# Reading a minibinder's interface with a PcfK-like protein

The surface this binder covers on its target, a PcfK-like protein, combines strands and loops with a short stretch of helix. Acidic side chains are scattered across it, among exposed tyrosines, an isoleucine and an arginine. The 67-residue minibinder meets it with two helices joined by a loop.

Target sequence: MNRIQKLEAEIQKLKKQESDKKKAKYQYLVGKCIHMAHTSYEKITAIVRVNSDEIGDEVVYDCIHVYFDNREDVNNSDSSIQLASYASEYVERIEKNIISQEAFDKAMDDCFAHIKKMSINE

Starting binder: SERRRKIRNRIIRKYAKRARDAIEDGRSDAEIDDIFEKAAEMFEELLGDGVEEHLADLADAVYFGSL

Folding the sequences together gives this model.
């Protein structure tokens, strides 16, 4: 391995160490439930990686995603519960929009009950 | 300002990709609307004014692949 290749390998090692450090930094988000839009409830199940840009740190994560709007007068014909991969959001927005496990569980239960009603109507 | 333009362009790039991927995957209209709602909040929080103009630019990027 020539000197240039040795330097490139060391740079890649340092980049991986920093990436692993950021991934570890945000592991506390695993298990957090978030509600950032009327129809969207998410529970983070794994941190995949962290991207840094002009806005800040963005986590890429896996989640349980509940699409259900519990507001009155809303038609939920498109409700779903999904295991989503590679969802992403900025850490600051995740932290501002954390909800309780109880609130997430209620959304999931309401969504599941709605889907079950739709299946009975055949 | 250049910082505002970089932030605006970053939001548009990220959310346009999410919306196009969702459309290609056959996701529901509600899921696509949710992506636009999340982008609107980012525009408001980080840029303040002009949210409707920024959303129009986002829609152009999603549906025309332009700009």
């Amino acid at each position: 391995m020539n000197r240039i290749q040795k330097l490139e390998a060391e740079i890649q090692k340092l980049k991986k160490q920093e990436s692993d450090k950021k991934k570890a930094k945000y592991q506390y988000l695993v298990g957090k439930c978030i509600h950032m839009a009327h129809t969207s409830y998410e529970k983070i199940t794994a941190i995949v990686r962290v991207n840094s840009d002009e806005i800040g740190d963005e986590v890429v994560y896996d989640c349980i995603h509940v699409y259900f709007d519990n507001r009155e007068d809303v038609n939920n014909s498109d409700s779903s519960i999904q295991l989503a991969s590679y969802a992403s959001e900025y850490v600051e927005r995740i932290e501002k929009n954390i909800i309780s496990q109880e609130a997430f569980d209620k959304a999931m239960d309401d969504c599941f009950a709605h889907i079950k009603k739709m299946s009975i109507n055949e | 300002s250049e910082r505002r333009r970089k932030i605006r362009n970053r939001i548009i790039r990220k959310y346009a990709k999410r919306a196009r991927d969702a459309i290609e995957d056959g996701r529901s209209d509600a899921e696509i609307d949710d992506i636009f709602e999340k982008a609107a909040e980012m525009f408001e929080e980080l840029l303040g004014d002009g949210v409707e103009e920024h959303l129009a630019d986002l829609a152009d990027a999603v549906y025309f692949g332009s700009l």

Every structure and outcome here is a computed view of the interface, and none comes from a lab measurement. Each step is compared with the parent, meaning the best design so far, and its swaps carry forward only when the variant becomes the new parent. Swaps are always in the binder.

## The acidic patch and the target helix

Here's the takeaway for glutamine in place of Lys14: predicted binding deteriorates. From helix 1, the lysine forms a salt bridge with target Glu58 and rests against target Tyr90. The variant cannot be placed with confidence, but the likely cost is the charge pair, which a neutral amide cannot supply.

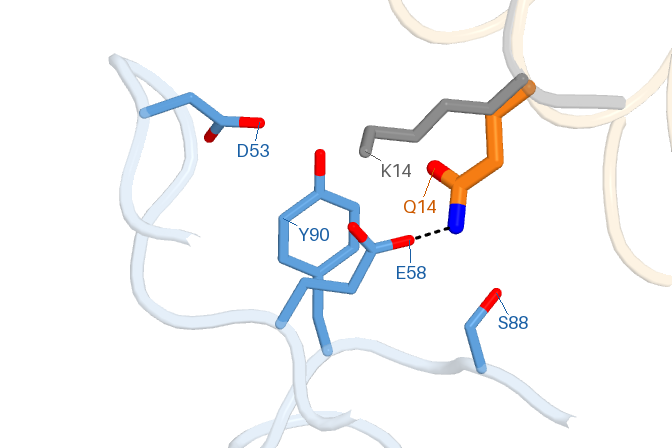
Glutamine (orange) in place of Lys14 (gray), with target Asp53, Glu58, Ser88 and Tyr90 in blue. Here and below, any dashes link polar atoms that lie close in one sampled model; the text counts only contacts that most of the models share.

As a result of leucine in place of Arg3 and tyrosine in place of Met42, predicted affinity is gained, making this the new parent. On helix 1, Leu3 lies against target Glu54, which the arginine only grazed. On helix 2, Tyr42 keeps methionine's contacts with target Tyr90 and Arg93 but gives up Ile55. An aromatic ring suits those flat neighbours, though either swap could be responsible.

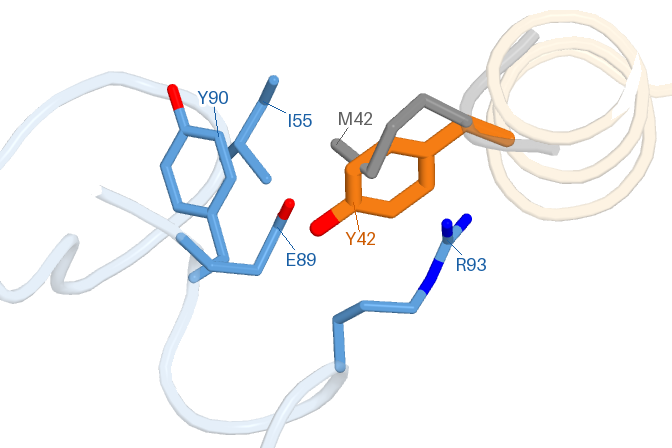
Tyrosine in place of Met42, among target Ile55, Glu89, Tyr90 and Arg93.

If arginine goes in place of Lys6, the binder is expected to bind far worse. The helix 1 lysine leans on target Glu54, while the variant has no reliable placement. Since the charge is unchanged, the broader guanidinium group may be the trouble, but the contacts don't explain so large a drop.

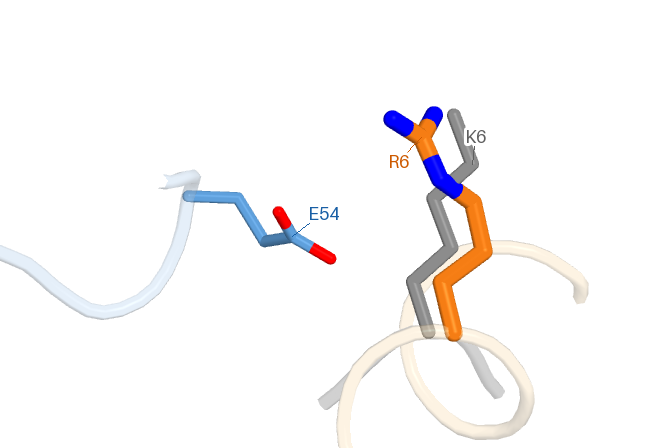
Arginine in place of Lys6, beside target Glu54.

Per the model, lysine in place of Arg27 together with methionine in place of Tyr42 probably impairs recognition of the target. In the binder's loop, Arg27 lies on target Tyr67 and hydrogen-bonds to Ser80, whereas lysine only brushes target Gln82. Met42 still meets target Tyr90 and Arg93. The lost loop contacts and the lost ring could both contribute.

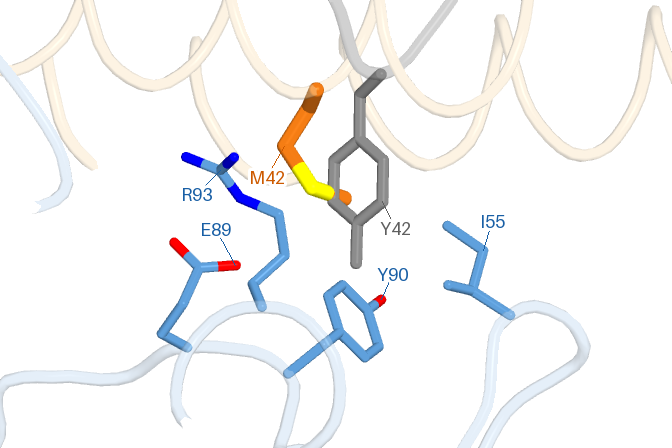
Methionine in place of Tyr42, with target Ile55, Glu89, Tyr90 and Arg93.

## The binder's loop and the start of helix 2

The takeaway for asparagine in place of Arg10 plus histidine in place of Asp34 is that modelled binding deteriorates sharply. Arg10, on helix 1, makes salt bridges with target Asp53 and Glu54. Asp34, on helix 2, hydrogen-bonds to the backbone of target His38 and Thr39. With both charged groups replaced, no dependable pose emerges, and this step alone cannot divide the blame.

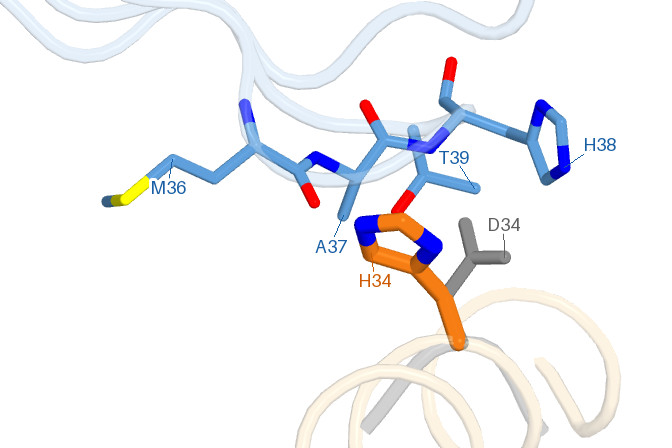
Histidine in place of Asp34, laid onto the parent's pose beside target Met36, Ala37, His38 and Thr39.

With histidine in place of Ser28 and threonine in place of Ala30, computed affinity is lost. In the loop, Ser28 uses its backbone to hydrogen-bond to target Asp78, and histidine also bonds to that residue. On helix 2, Thr30 adds hydrogen bonds to target Tyr67 that alanine lacked. These contacts look reasonable and don't account for the decline.

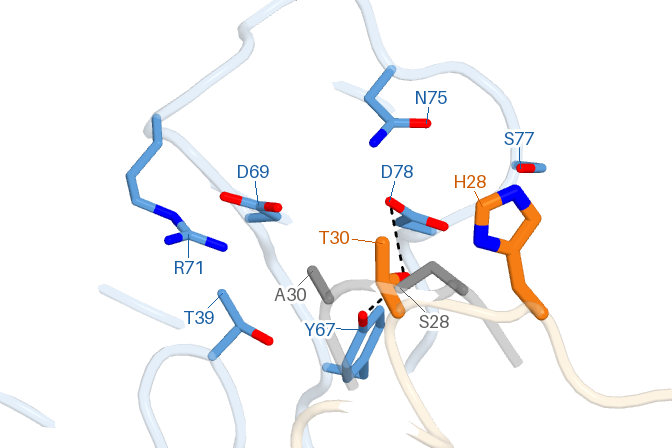
Histidine in place of Ser28 and threonine in place of Ala30, near target Thr39, Tyr67, Asp69, Arg71 and Asp78.

Put aspartate in place of Ala30, and the binder is predicted to bind far worse. The alanine sits just within reach of target Thr39, Asp69 and Arg71. The variant's position is uncertain, but a carboxylate here could crowd that spot and repel target Asp69.

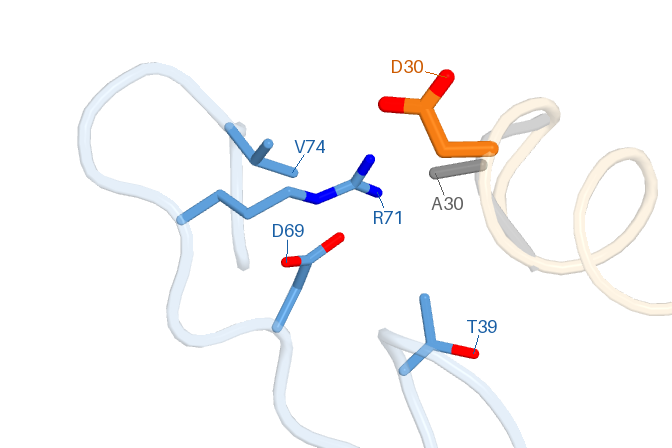
Aspartate in place of Ala30, overlaid on the parent's pose with target Thr39, Asp69, Arg71 and Val74.

## Along helix 2

In the model's view, isoleucine in place of Tyr42 probably impairs recognition severely. The tyrosine lies against target Tyr90 and Arg93, and without it no convincing complex forms. A short, branched side chain presumably cannot span the same gap, so hydrophobicity alone seems insufficient.

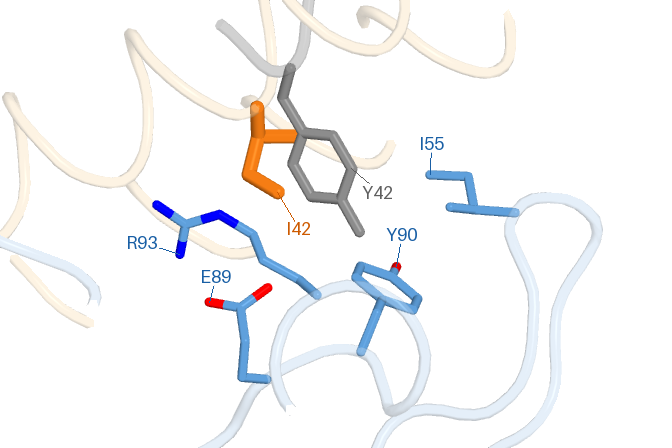
Isoleucine in place of Tyr42, facing target Ile55, Glu89, Tyr90 and Arg93.

For alanine in place of Lys38, the takeaway is that predicted binding improves, and this variant becomes the parent. The lysine touched target Met36 and Ala37 and hydrogen-bonded to the Met36 backbone, while alanine merely skims target Arg93. Elsewhere, binder Arg10 settles against target Ile55, and binder Tyr15 gains a hydrogen bond to target Glu89. Removing a long, positive side chain near the target's arginine may let the helices seat better.

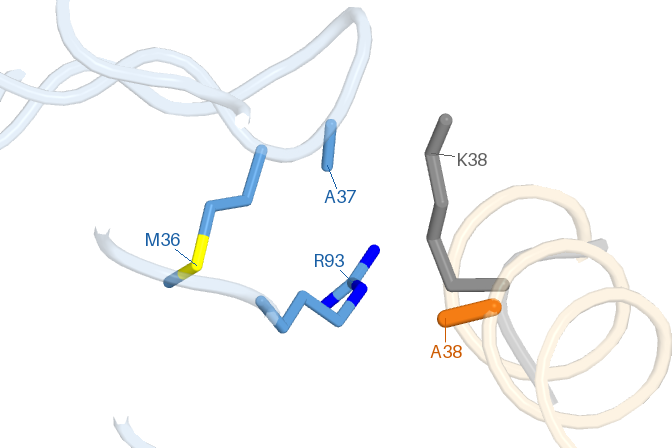
Alanine in place of Lys38, with target Met36, Ala37 and Arg93.

As a result of glutamate in place of Tyr42, much of the predicted affinity is lost. In this parent, the tyrosine hydrogen-bonds to target Glu89 as well as contacting Tyr90 and Arg93. The variant finds no trustworthy pose. Glutamate could in principle pair with the arginine, but it removes the ring and likely brings a repelling charge near Glu89.

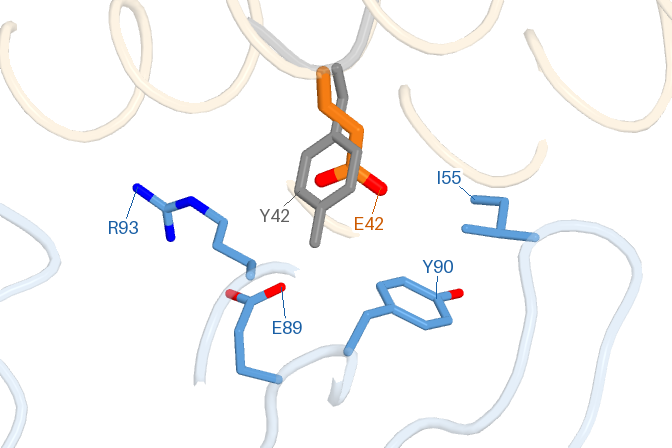
Glutamate in place of Tyr42, superimposed on the parent's pose with target Ile55, Glu89, Tyr90 and Arg93.

## Polar contacts with the target's loops

If tryptophan stands in place of Arg27, the binder is expected to bind worse. The arginine now lies on target Tyr67 and holds Asp78 through a salt bridge and a backbone hydrogen bond. Tryptophan makes no lasting contact with the target, suggesting that aromatic bulk cannot replace arginine's reach and hydrogen bonding.

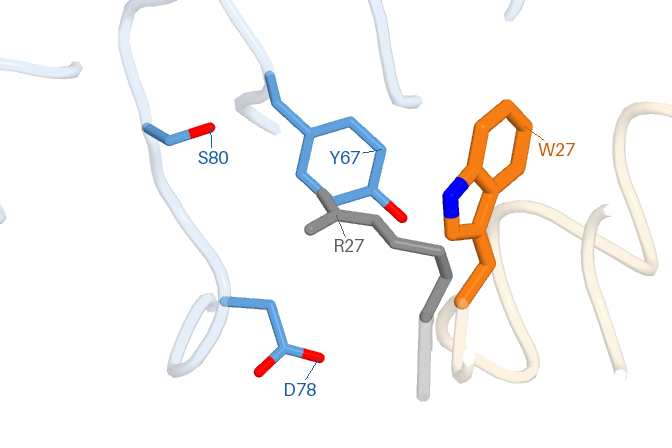
Tryptophan in place of Arg27, near target Tyr67, Asp78 and Ser80.

Per the model, alanine in place of Asp34 probably does great harm to recognition. The aspartate nestles against target Ala37 and His38, hydrogen-bonding to both backbone and side chains of His38 and Thr39. A methyl group can make none of those bonds, and the variant cannot be docked confidently, which points to Asp34 as an anchor.

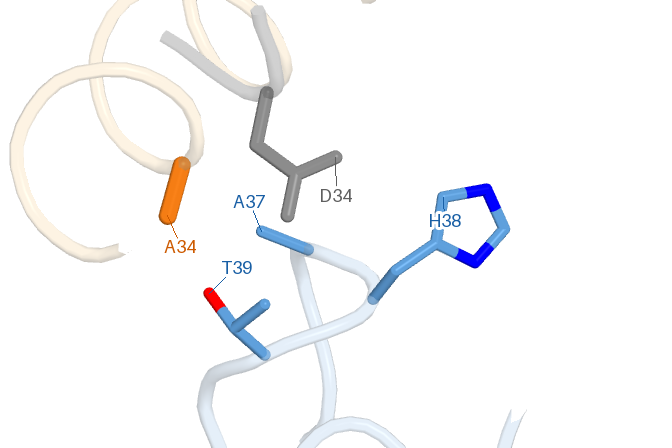
Alanine in place of Asp34, beside target Ala37, His38 and Thr39.

Here's the takeaway for glycine in place of Arg10: computed binding deteriorates. The salt bridges to target Asp53 and Glu54 disappear, and contact with target Ile55 dwindles to a graze. Losing those charge pairs is the simplest explanation, though glycine may also loosen helix 1.

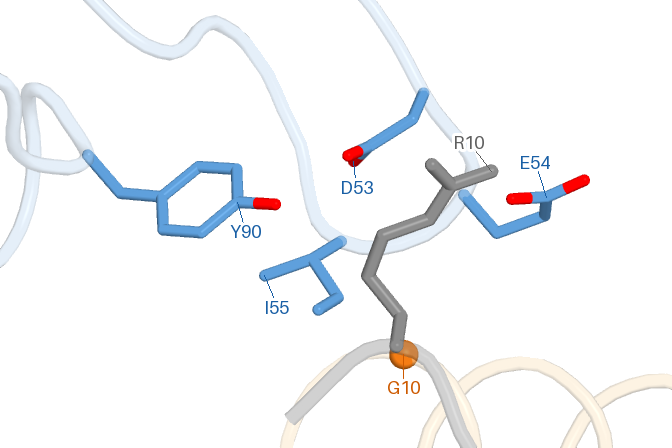
Glycine in place of Arg10, with target Asp53, Glu54, Ile55 and Tyr90.

## Around target Ile55 and Tyr67

With valine in place of Ile11, predicted affinity is neither gained nor lost, so the parent stays. The helix 1 isoleucine presses on target Ile55, which the shorter valine hardly reaches. Polar contacts also shift from target Glu89 toward Arg93. Either that compensates, or the missing carbon matters little.

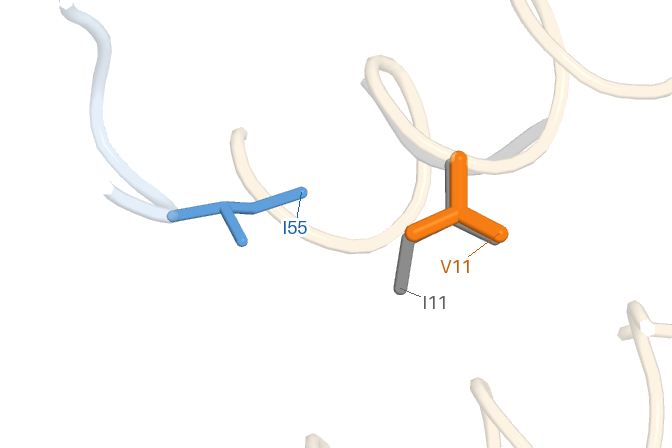
Valine in place of Ile11, next to target Ile55.

If tyrosine goes in place of Glu31, the binder is predicted to bind better, and the variant takes over as parent. Both side chains lie against target Thr39 and Tyr67 from helix 2, but glutamate holds a negative charge close to target Asp78. Tyrosine plausibly relieves that repulsion while preserving the fit. Binder Ser28 also gains a hydrogen bond to Asp78, as binder Arg27 loses its bond to that residue's backbone.

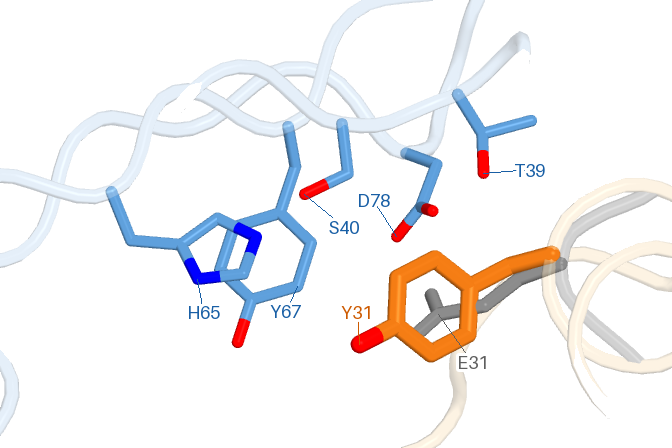
Tyrosine in place of Glu31, among target Thr39, Ser40, His65, Tyr67 and Asp78.

According to the model, phenylalanine in place of Ile11 probably impairs recognition badly. The isoleucine sits against target Ile55, and the variant has no well-defined binding mode. Given that valine is tolerated, this space seems to accept a smaller side chain much more readily than a bulky ring.

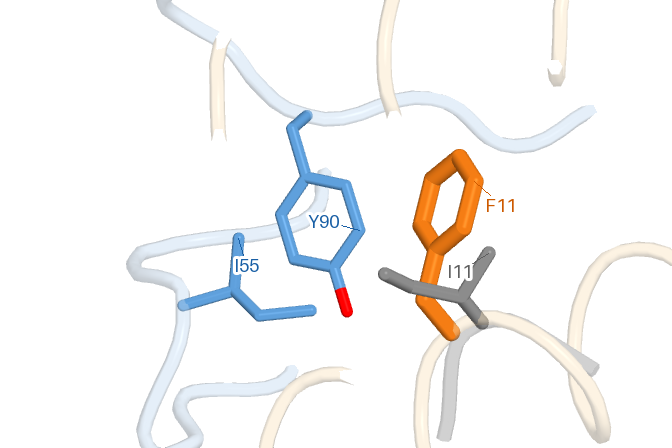
Phenylalanine in place of Ile11, with target Ile55 and Tyr90.

The takeaway for tryptophan in place of Tyr31 is that predicted binding deteriorates steeply. The indole keeps target Tyr67 but trades Thr39 for His65 and Asp78, while binder Arg27 comes off Tyr67. The larger ring may be displacing a useful neighbour, although the contacts only partly explain the size of the loss.

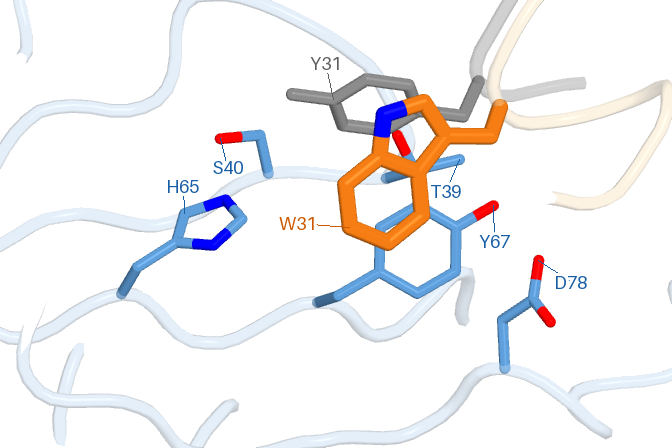
Tryptophan in place of Tyr31, facing target Thr39, Ser40, His65, Tyr67 and Asp78.

As a result of histidine in place of Tyr31, modelled affinity is essentially unchanged, and the parent keeps its tyrosine. Histidine retains the contacts with target Thr39 and Tyr67 and adds a hydrogen bond to Thr39, while binder Ser28 loses one to target Asp78. A single, largely uncharged ring appears to be enough here.

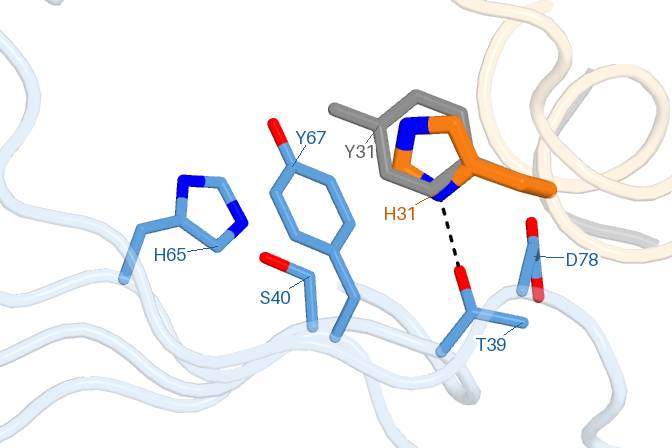
Histidine in place of Tyr31, with target Thr39, Ser40, His65, Tyr67 and Asp78.

Put phenylalanine in place of Leu46, and the binder is expected to bind about equally well, so the swap is not kept. Either side chain reaches target Ile55 from helix 2. Unlike binder position 11, this site seems to have room for a ring, though it gains nothing clear from one.

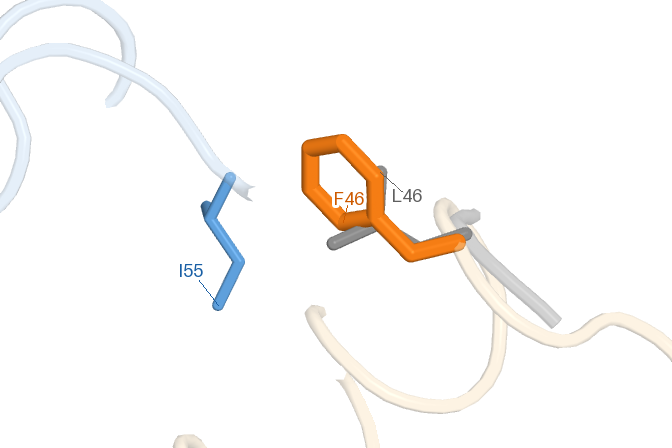
Phenylalanine in place of Leu46, beside target Ile55.

## The whole interface

The best design in the series carries Leu3, Tyr31, Ala38 and Tyr42. It is predicted to bind far better than the start, and its interface is modelled with confidence.

Best binder: SELRRKIRNRIIRKYAKRARDAIEDGRSDAYIDDIFEAAAEYFEELLGDGVEEHLADLADAVYFGSL

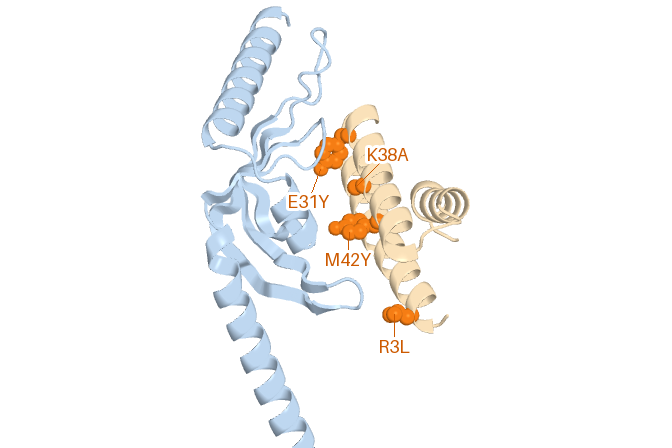
The final complex, with the target pale blue, the binder pale orange and side chains that differ from the start as orange spheres.

On helix 1, the predictions favor positive side chains facing the target's acids: Arg10 for target Asp53 and Glu54, and Lys14 for target Glu58. At position 6, they strongly prefer lysine to arginine. In the loop, they favor Arg27 lying across target Tyr67.

On helix 2, they favor Asp34 hydrogen-bonded to target His38 and Thr39, and Tyr42 against target Tyr90 and Arg93. Binder position 31 does best with tyrosine or histidine, and alanine suits positions 30 and 38. Around target Ile55, either isoleucine or valine serves at binder position 11, and either leucine or phenylalanine at 46.

The predictions argue against acids at binder positions 30, 31 and 42, all near target carboxylates, and against isoleucine at 42. They also disfavor stripping the side chains from Arg10 or Asp34, and forcing in oversized rings such as phenylalanine at 11 or tryptophan at 27 or 31.